Student: The target is an SH3b domain-containing protein from Pseudonocardiaceae: MKKAKALAGAAIAAGAMTLIPATADAAQTTAAASCYVTQGDWGMWCENIANIPAYSRATFDSQIVGRVISSFSFFNCWSAGAYNGRNSIWYWAQTDDTGAYGWISSVYVRTPVDPMRDSVNQMRPC

The starting minibinder is: RNKHLSKEDVKQILEYFQQLAGDDFELFKNMAKIFKKSLKVNGKLDEELEELFDEFMEETKKRISQ

Modelled complex:
């Protein structure tokens, strides 16, 4: 369930696009772009699938060091790593269960583009 | 921690892979096999999880082929 109340305020709800507004295209684009790059530190806030594993290296055969339990999280930077079936982009983030930092495959993150950039800012590489 | 990826957590991830792959069985297969191997390397792949992966693989293959 998405908690971004701007979503509820706009009646969009993560592609909550049953409405027939004249600007449905713009509203859909805004709802789909629930990720943004933060100025200054150049990380991102973004929706992700809940309870996803974080790894000690940007590879699936490394140790799982914890989980990102929350479905909306801060990702510090990106790096290239092992192919995940869609691309080779990984994000560095702090886990919710152990507090350890680890690598999150982009396959688990609902970014509209990897590595993440929005209309203004680009996420920094690690 | 990372040792507590439950069967339900794994099921949720596999369901997400089905949604992401849609009708592309090869994409689902690649993502699922990568995830399964990762669990095996981490010592988290037991017989119950092996069966779960097999069930999802077969279900997805059948669904897409119809």
């Amino acid at each position: 369930m998405k908690k971004a109340k701007a979503l509820a305020g706009a009646a969009i709800a993560a592609g909550a696009m049953t409405l027939i507004p004249a600007t449905a295209d713009a509203a859909q684009t805004t709802a789909a772009a629930s990720c943004y790059v933060t100025q200054g530190d150049w990380g991102m806030w973004c929706e992700n699938i809940a309870n996803i594993p974080a790894y000690s290296r940007a590879t699936f055969d490394s140790q799982i060091v914890g989980r990102v339990i929350s479905s909306f999280s801060f990702f510090n930077c990106w790096s290239a790593g092992a192919y995940n079936g869609r691309n080779s982009i990984w994000y560095w983030a702090q886990t919710d269960d152990t507090g350890a930092y680890g690598w999150i495959s982009s396959v688990y993150v609902r970014t509209p583009v990897d590595p993440m950039r929005d209309s203004v800012n680009q996420m920094r590489p690690c | 921690r990372n040792k507590h990826l439950s069967k339900e957590d794994v099921k949720q991830i596999l369901e997400y892979f089905q949604q992401l792959a849609g009708d592309d069985f090869e994409l689902f297969k690649n993502m699922a096999k990568i995830f399964k191997k990762s669990l095996k390397v981490n010592g988290k792949l037991d017989e119950e999880l092996e069966e779960l992966f097999d069930e999802f693989m077969e279900e997805t293959k059948k669904r897409i082929s119809q």

All structures and binding outcomes here are computed predictions, not laboratory measurements.

What happens with p.Leu20Glu and p.Asn42Trp?

Tutor: This variant is a poorer predicted binder, so the start remains the running best. The changes sit in binder helices 1 and 2, respectively. Neither design is placed reliably on the target, so contacts cannot explain the difference.

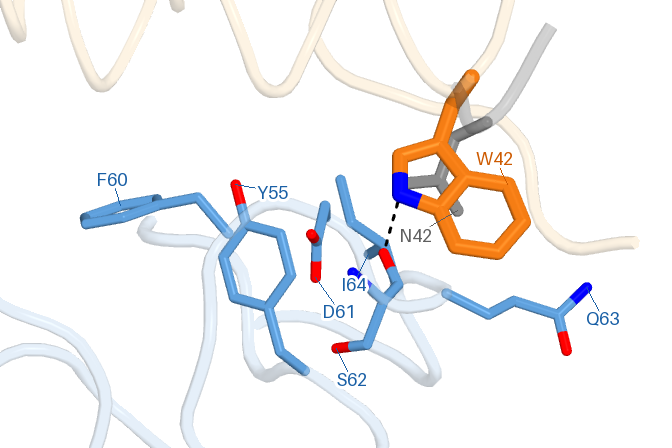
Binder p.Asn42Trp (old side chain gray, new orange) with target Tyr55, Phe60 and Ile64 (blue). Each close-up shows one of several predicted models, with close polar atoms joined by dashes; the text goes by what most predictions agree on, which may be fewer bonds.

Student: What about p.Tyr16Glu with p.Asn42Leu?

Tutor: They are predicted to diminish binding, and the start stays. Helix 1 trades an aromatic ring for an acid and helix 2 loses an amide, but again there is no trustworthy pose to interpret.

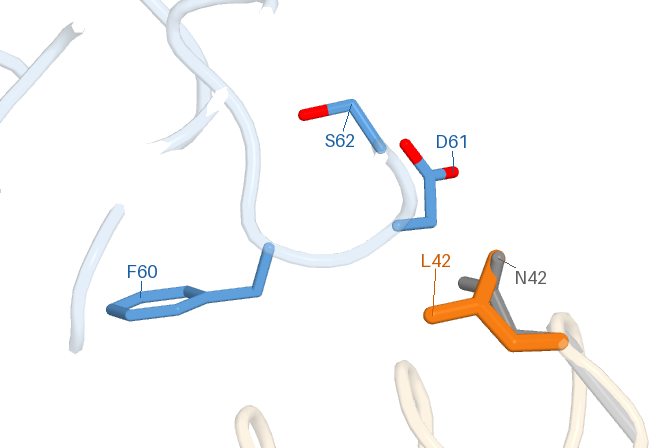
Binder p.Asn42Leu with target Phe60, Asp61 and Ser62.

Student: And p.Arg1Trp with p.Lys44Glu?

Tutor: This is a far better predicted binder and becomes the running best. Both changes lie in binder loops: Trp1 makes no lasting contact, and Glu44 only grazes target Ile64, so their contacts do not explain the gain. Reducing the binder's positive charge may matter.

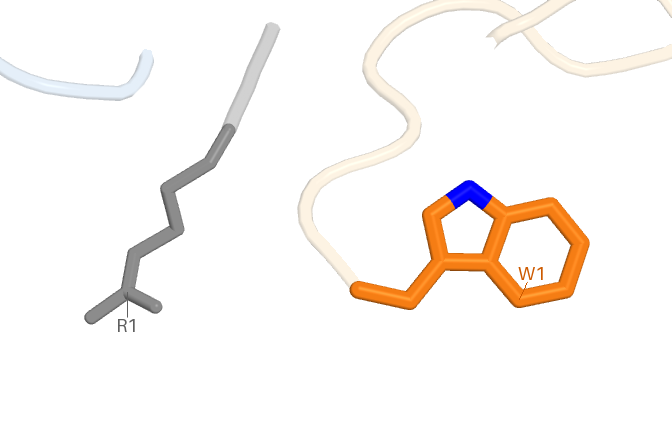
Binder p.Arg1Trp, with no target residue near enough to draw.

Student: How do p.Tyr16Gln and p.Leu27Gln fare?

Tutor: They are predicted to boost binding, and both carry forward. Like tyrosine, binder Gln16 rests against target Ile49 and hydrogen-bonds to the target's Val107 backbone, so the ring seems dispensable. In helix 2, binder Gln27 only brushes target Gly85, where leucine packs. Elsewhere, some contacts go, but binder Asp9 gains a hydrogen bond to target Asn51, and binder Trp1 settles against target Ile64 and Arg67. Neither change can be credited alone.

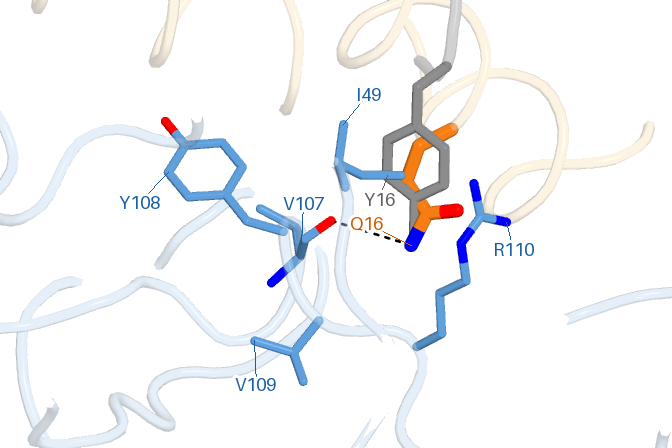
Binder p.Tyr16Gln with target Ile49, Val107 and Arg110.

Student: What do p.Leu20Met and p.Ser38Thr do?

Tutor: They give a far poorer predicted binder with no reliable pose, and are dropped. In the running best, Leu20 packs against target Arg86 and Val107, while binder Ser38, in helix 2, hydrogen-bonds to target Tyr55 and the Phe60 backbone. Methionine's greater length or threonine's extra methyl may spoil a close fit.

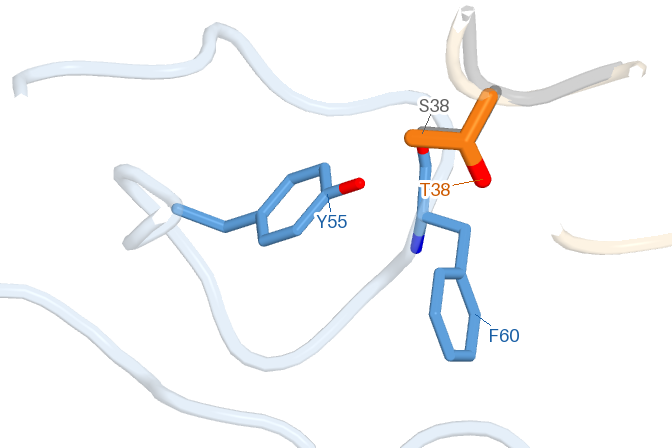
Binder p.Ser38Thr with target Tyr55 and Phe60.

Student: How about p.Asp9His and p.Ile34Leu?

Tutor: Predicted binding is about the same, so the running best stands. In helix 1, binder His9 lies against target Asn51 and Arg67, without aspartate's hydrogen bond and salt bridge. In helix 2, binder Leu34 keeps isoleucine's contacts with target Phe60 and Asn84, though not Tyr83. A similar hydrophobic side chain seems acceptable there.

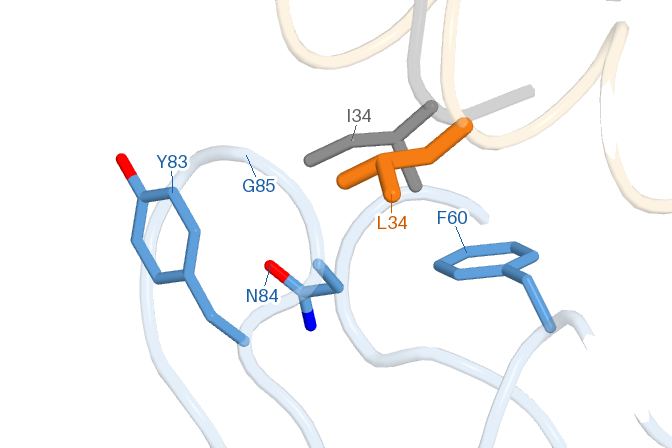
Binder p.Ile34Leu with target Phe60, Tyr83 and Asn84.

Student: And p.Ile34Pro with p.Val41His?

Tutor: The pair is predicted to diminish binding sharply and is not kept. Binder Pro34 retains target Phe60 but loses Tyr83 and Asn84, and binder His41 scarcely reaches target Asp61, where valine packs. Binder Leu20 and Ser38 each lose a hydrogen bond too. Proline lacks a backbone NH and may distort helix 2.

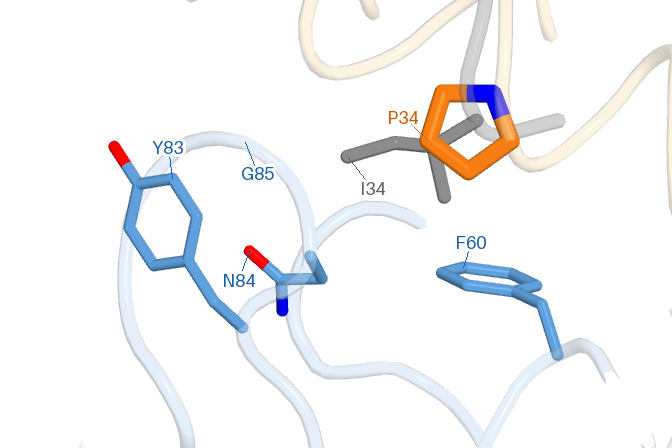
Binder p.Ile34Pro with target Phe60, Tyr83 and Asn84.

Student: What comes of p.Asp9Thr and p.Gln27Trp?

Tutor: This is a much poorer predicted binder, so neither stays. Binder Trp27 packs against target Gly85 and Arg86 and hydrogen-bonds to the Asn84 backbone. However, binder Thr9 loses the hydrogen bond to target Asn51 and the salt bridge to target Arg67, and the pose shifts. Extra local contact may come at the expense of the overall fit.

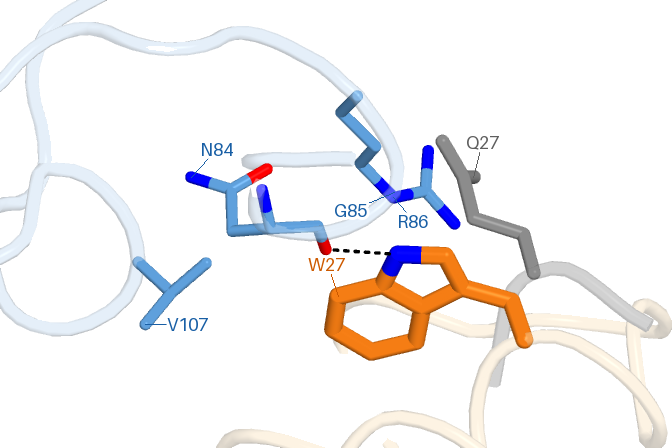
Binder p.Gln27Trp with target Asn84, Gly85 and Arg86.

Student: What about p.Ile34Arg with p.Phe35Ile?

Tutor: They are predicted to diminish binding greatly, leaving no dependable pose. The running best keeps Ile34 against target Phe60, Tyr83 and Asn84, and its helix neighbour Phe35 against target Tyr108. Adding a charge and removing a ring probably suits this largely aromatic surface badly.

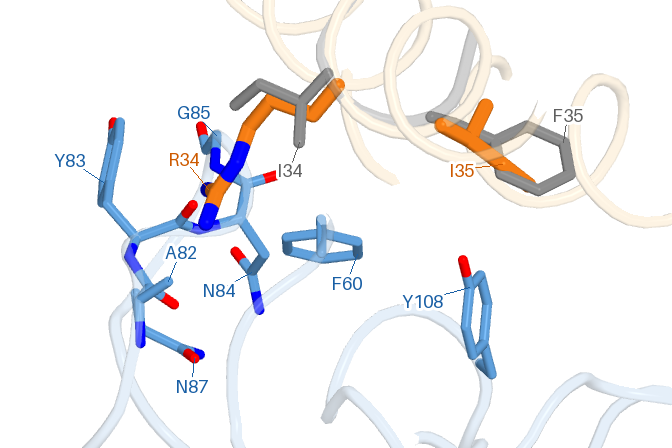
Binder p.Ile34Arg and p.Phe35Ile with target Phe60, Tyr83 and Tyr108.

Student: How do p.Gln16His and p.Val41Arg compare?

Tutor: They make a far poorer predicted binder and are set aside. Binder His16 keeps glutamine's contacts and adds a hydrogen bond to target Arg110, while binder Arg41 adds one to the target's Asp61 backbone. Binder Ser38 loses its bond to the target's Phe60 backbone, but the contacts do not clearly explain so large a drop.

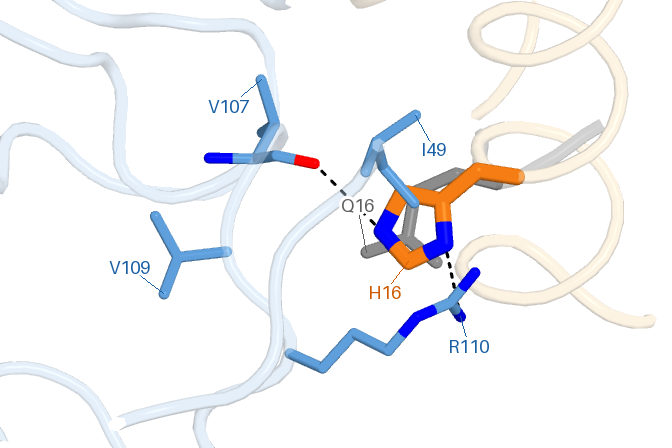
Binder p.Gln16His with target Ile49, Val107 and Arg110.

Student: And p.Trp1Met with p.His4Trp?

Tutor: This variant is a better predicted binder and the new running best. In the binder's N-terminal loop, Met1 gives up tryptophan's contacts with target Ile64 and Arg67. Where histidine only skims target Arg67, binder Trp4 spreads across target Ile64, Val65, Gly66, Arg67 and Thr98, and its backbone hydrogen-bonds to that arginine. The broad ring seems better placed here, although binder Asp9 loses its salt bridge and the two changes are not separated.

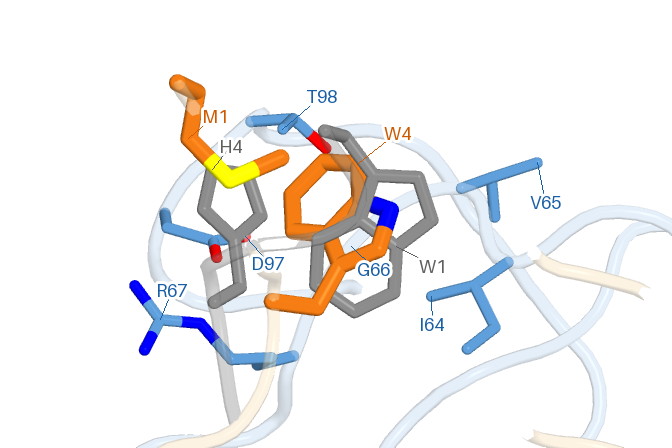
Binder p.His4Trp and p.Trp1Met with target Ile64, Arg67 and Thr98.

Student: What do p.Asp9His and p.Met31Ile do?

Tutor: They are predicted to diminish binding steeply, so the running best holds. Binder His9 touches target Asn51 without aspartate's hydrogen bond, and binder Gln16 loses its bond to the target's Val107 backbone. Binder Ile31 meets target Gly85 and Val107, as methionine does. Since His9 is tolerated in an earlier variant, branched isoleucine may fit helix 2 poorly, though the backgrounds differ.

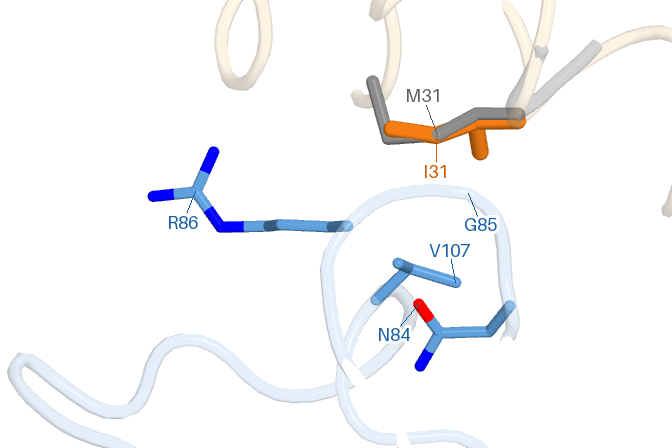
Binder p.Met31Ile with target Gly85 and Val107.

Student: How about p.Gln27Val with p.Asn42Glu?

Tutor: The result is a far poorer predicted binder, and it is dropped. Binder position 27 stays at the interface's edge. Binder Asn42 hydrogen-bonds to the target backbone at Ser62 and Ile64, whereas glutamate keeps only the latter bond, perhaps because it cannot donate as an amide does. Binder Trp4 and Leu5 also lose some packing.

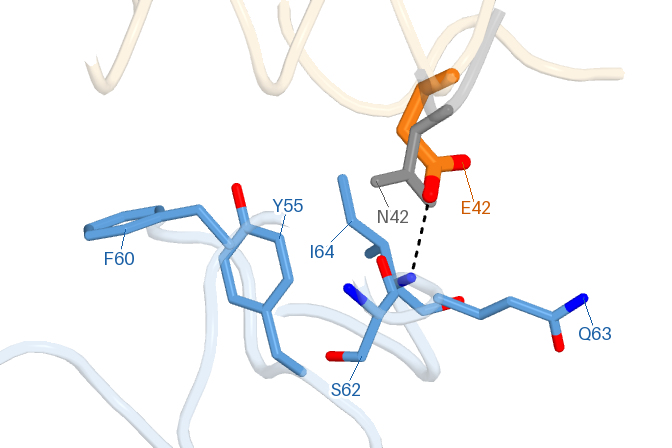
Binder p.Asn42Glu with target Ser62, Gln63 and Ile64.

Student: And p.Asn42Glu paired with p.Asp9Leu?

Tutor: This pair is also predicted to diminish binding greatly and is not kept. Binder Leu9 and Glu42 still touch target Asn51 and Ile64, respectively, but neither hydrogen-bonds to the target. Both Glu42 variants fare badly, which suggests a preference for asparagine without isolating it.

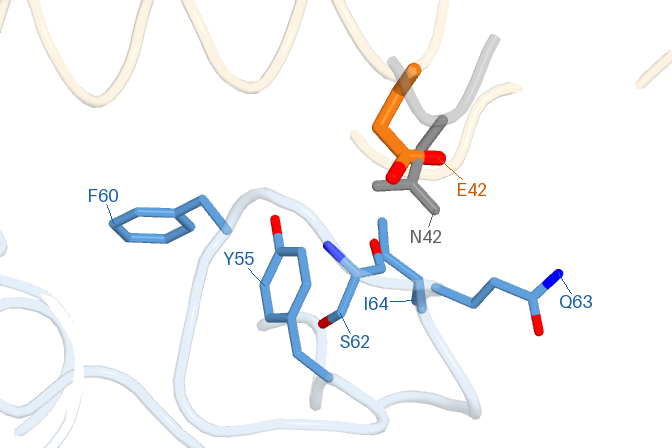
Binder p.Asn42Glu with target Tyr55, Ser62 and Ile64.

Student: What happens with p.Ile34Lys and p.Phe35Met?

Tutor: They yield a much poorer predicted binder, leaving the running best in place. The pose is different: binder Lys34 meets target Trp45 and Phe74, and binder Met35 meets target Trp45. The original hydrophobic pair probably helps hold helix 2 over target Phe60, Tyr83 and Tyr108.

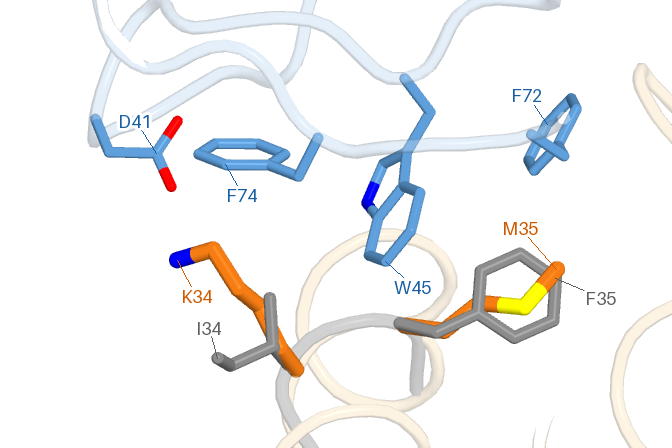
Binder p.Ile34Lys and p.Phe35Met with target Trp45 and Phe74.

Student: What about p.Trp4Lys with p.Ile34Ser?

Tutor: Together they are predicted to diminish binding severely, and neither is kept. No convincing pose remains. Lysine presumably cannot replace the ring lying across target Ile64 to Arg67, and small, polar serine may cover target Phe60 and Tyr83 poorly.

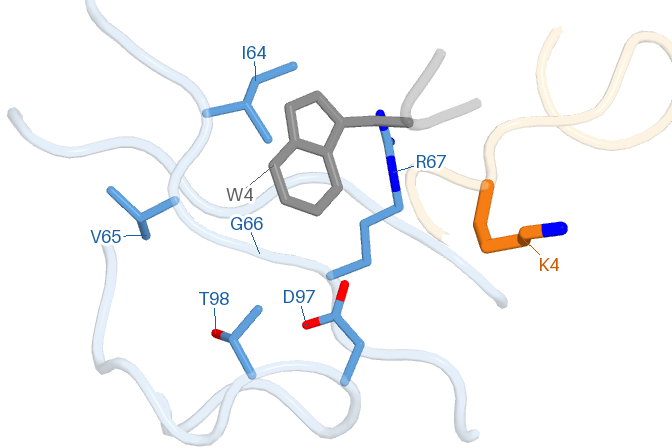
Binder p.Trp4Lys with target Ile64, Arg67 and Thr98.

Student: Which design ranks highest overall?

Tutor: The one carrying p.Arg1Met, p.His4Trp, p.Tyr16Gln, p.Leu27Gln and p.Lys44Glu. It is a far better predicted binder than the start, with a confidently modelled interface.

Its sequence is: MNKWLSKEDVKQILEQFQQLAGDDFEQFKNMAKIFKKSLKVNGELDEELEELFDEFMEETKKRISQ

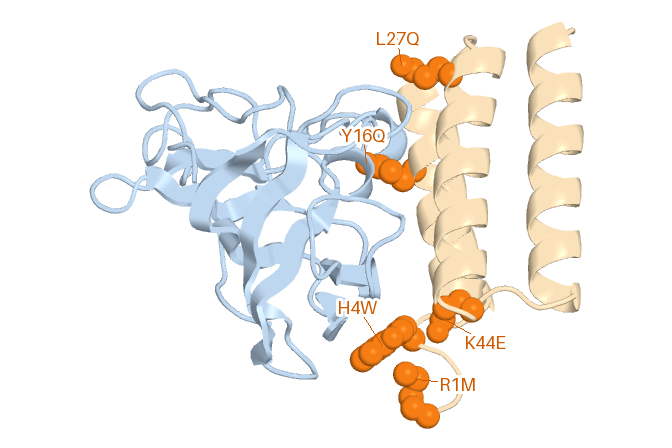
The final complex, with the target pale blue, the binder pale orange and side chains differing from the start as orange spheres.

Student: What does this target want from a binder?

Tutor: The predictions favor a hydrophobic face spanning both helices. Binder Ile13, Phe17, Leu20, Met31 and Phe35 gather around target Val107 and Tyr108, while isoleucine or leucine at binder position 34 covers target Phe60. Tryptophan at binder position 4 extends the interface over target Ile64 to Arg67.

Around that face, they favor well-placed polar groups: binder Asp9 for target Asn51, binder Gln16 for target Val107 and Arg110, binder Ser38 for target Tyr55 and Phe60, and binder Asn42 for target Ser62 and Ile64. Many of these hydrogen bonds reach the target's backbone, which suits amides and hydroxyls. Compact binder Val41 rests against target Asp61.

Because changes come in pairs, individual blame is uncertain. Still, the predictions disfavor binders with proline, serine or a positive charge at 34, no ring at 35, bulkier residues at 38 or 41, or glutamate at 42.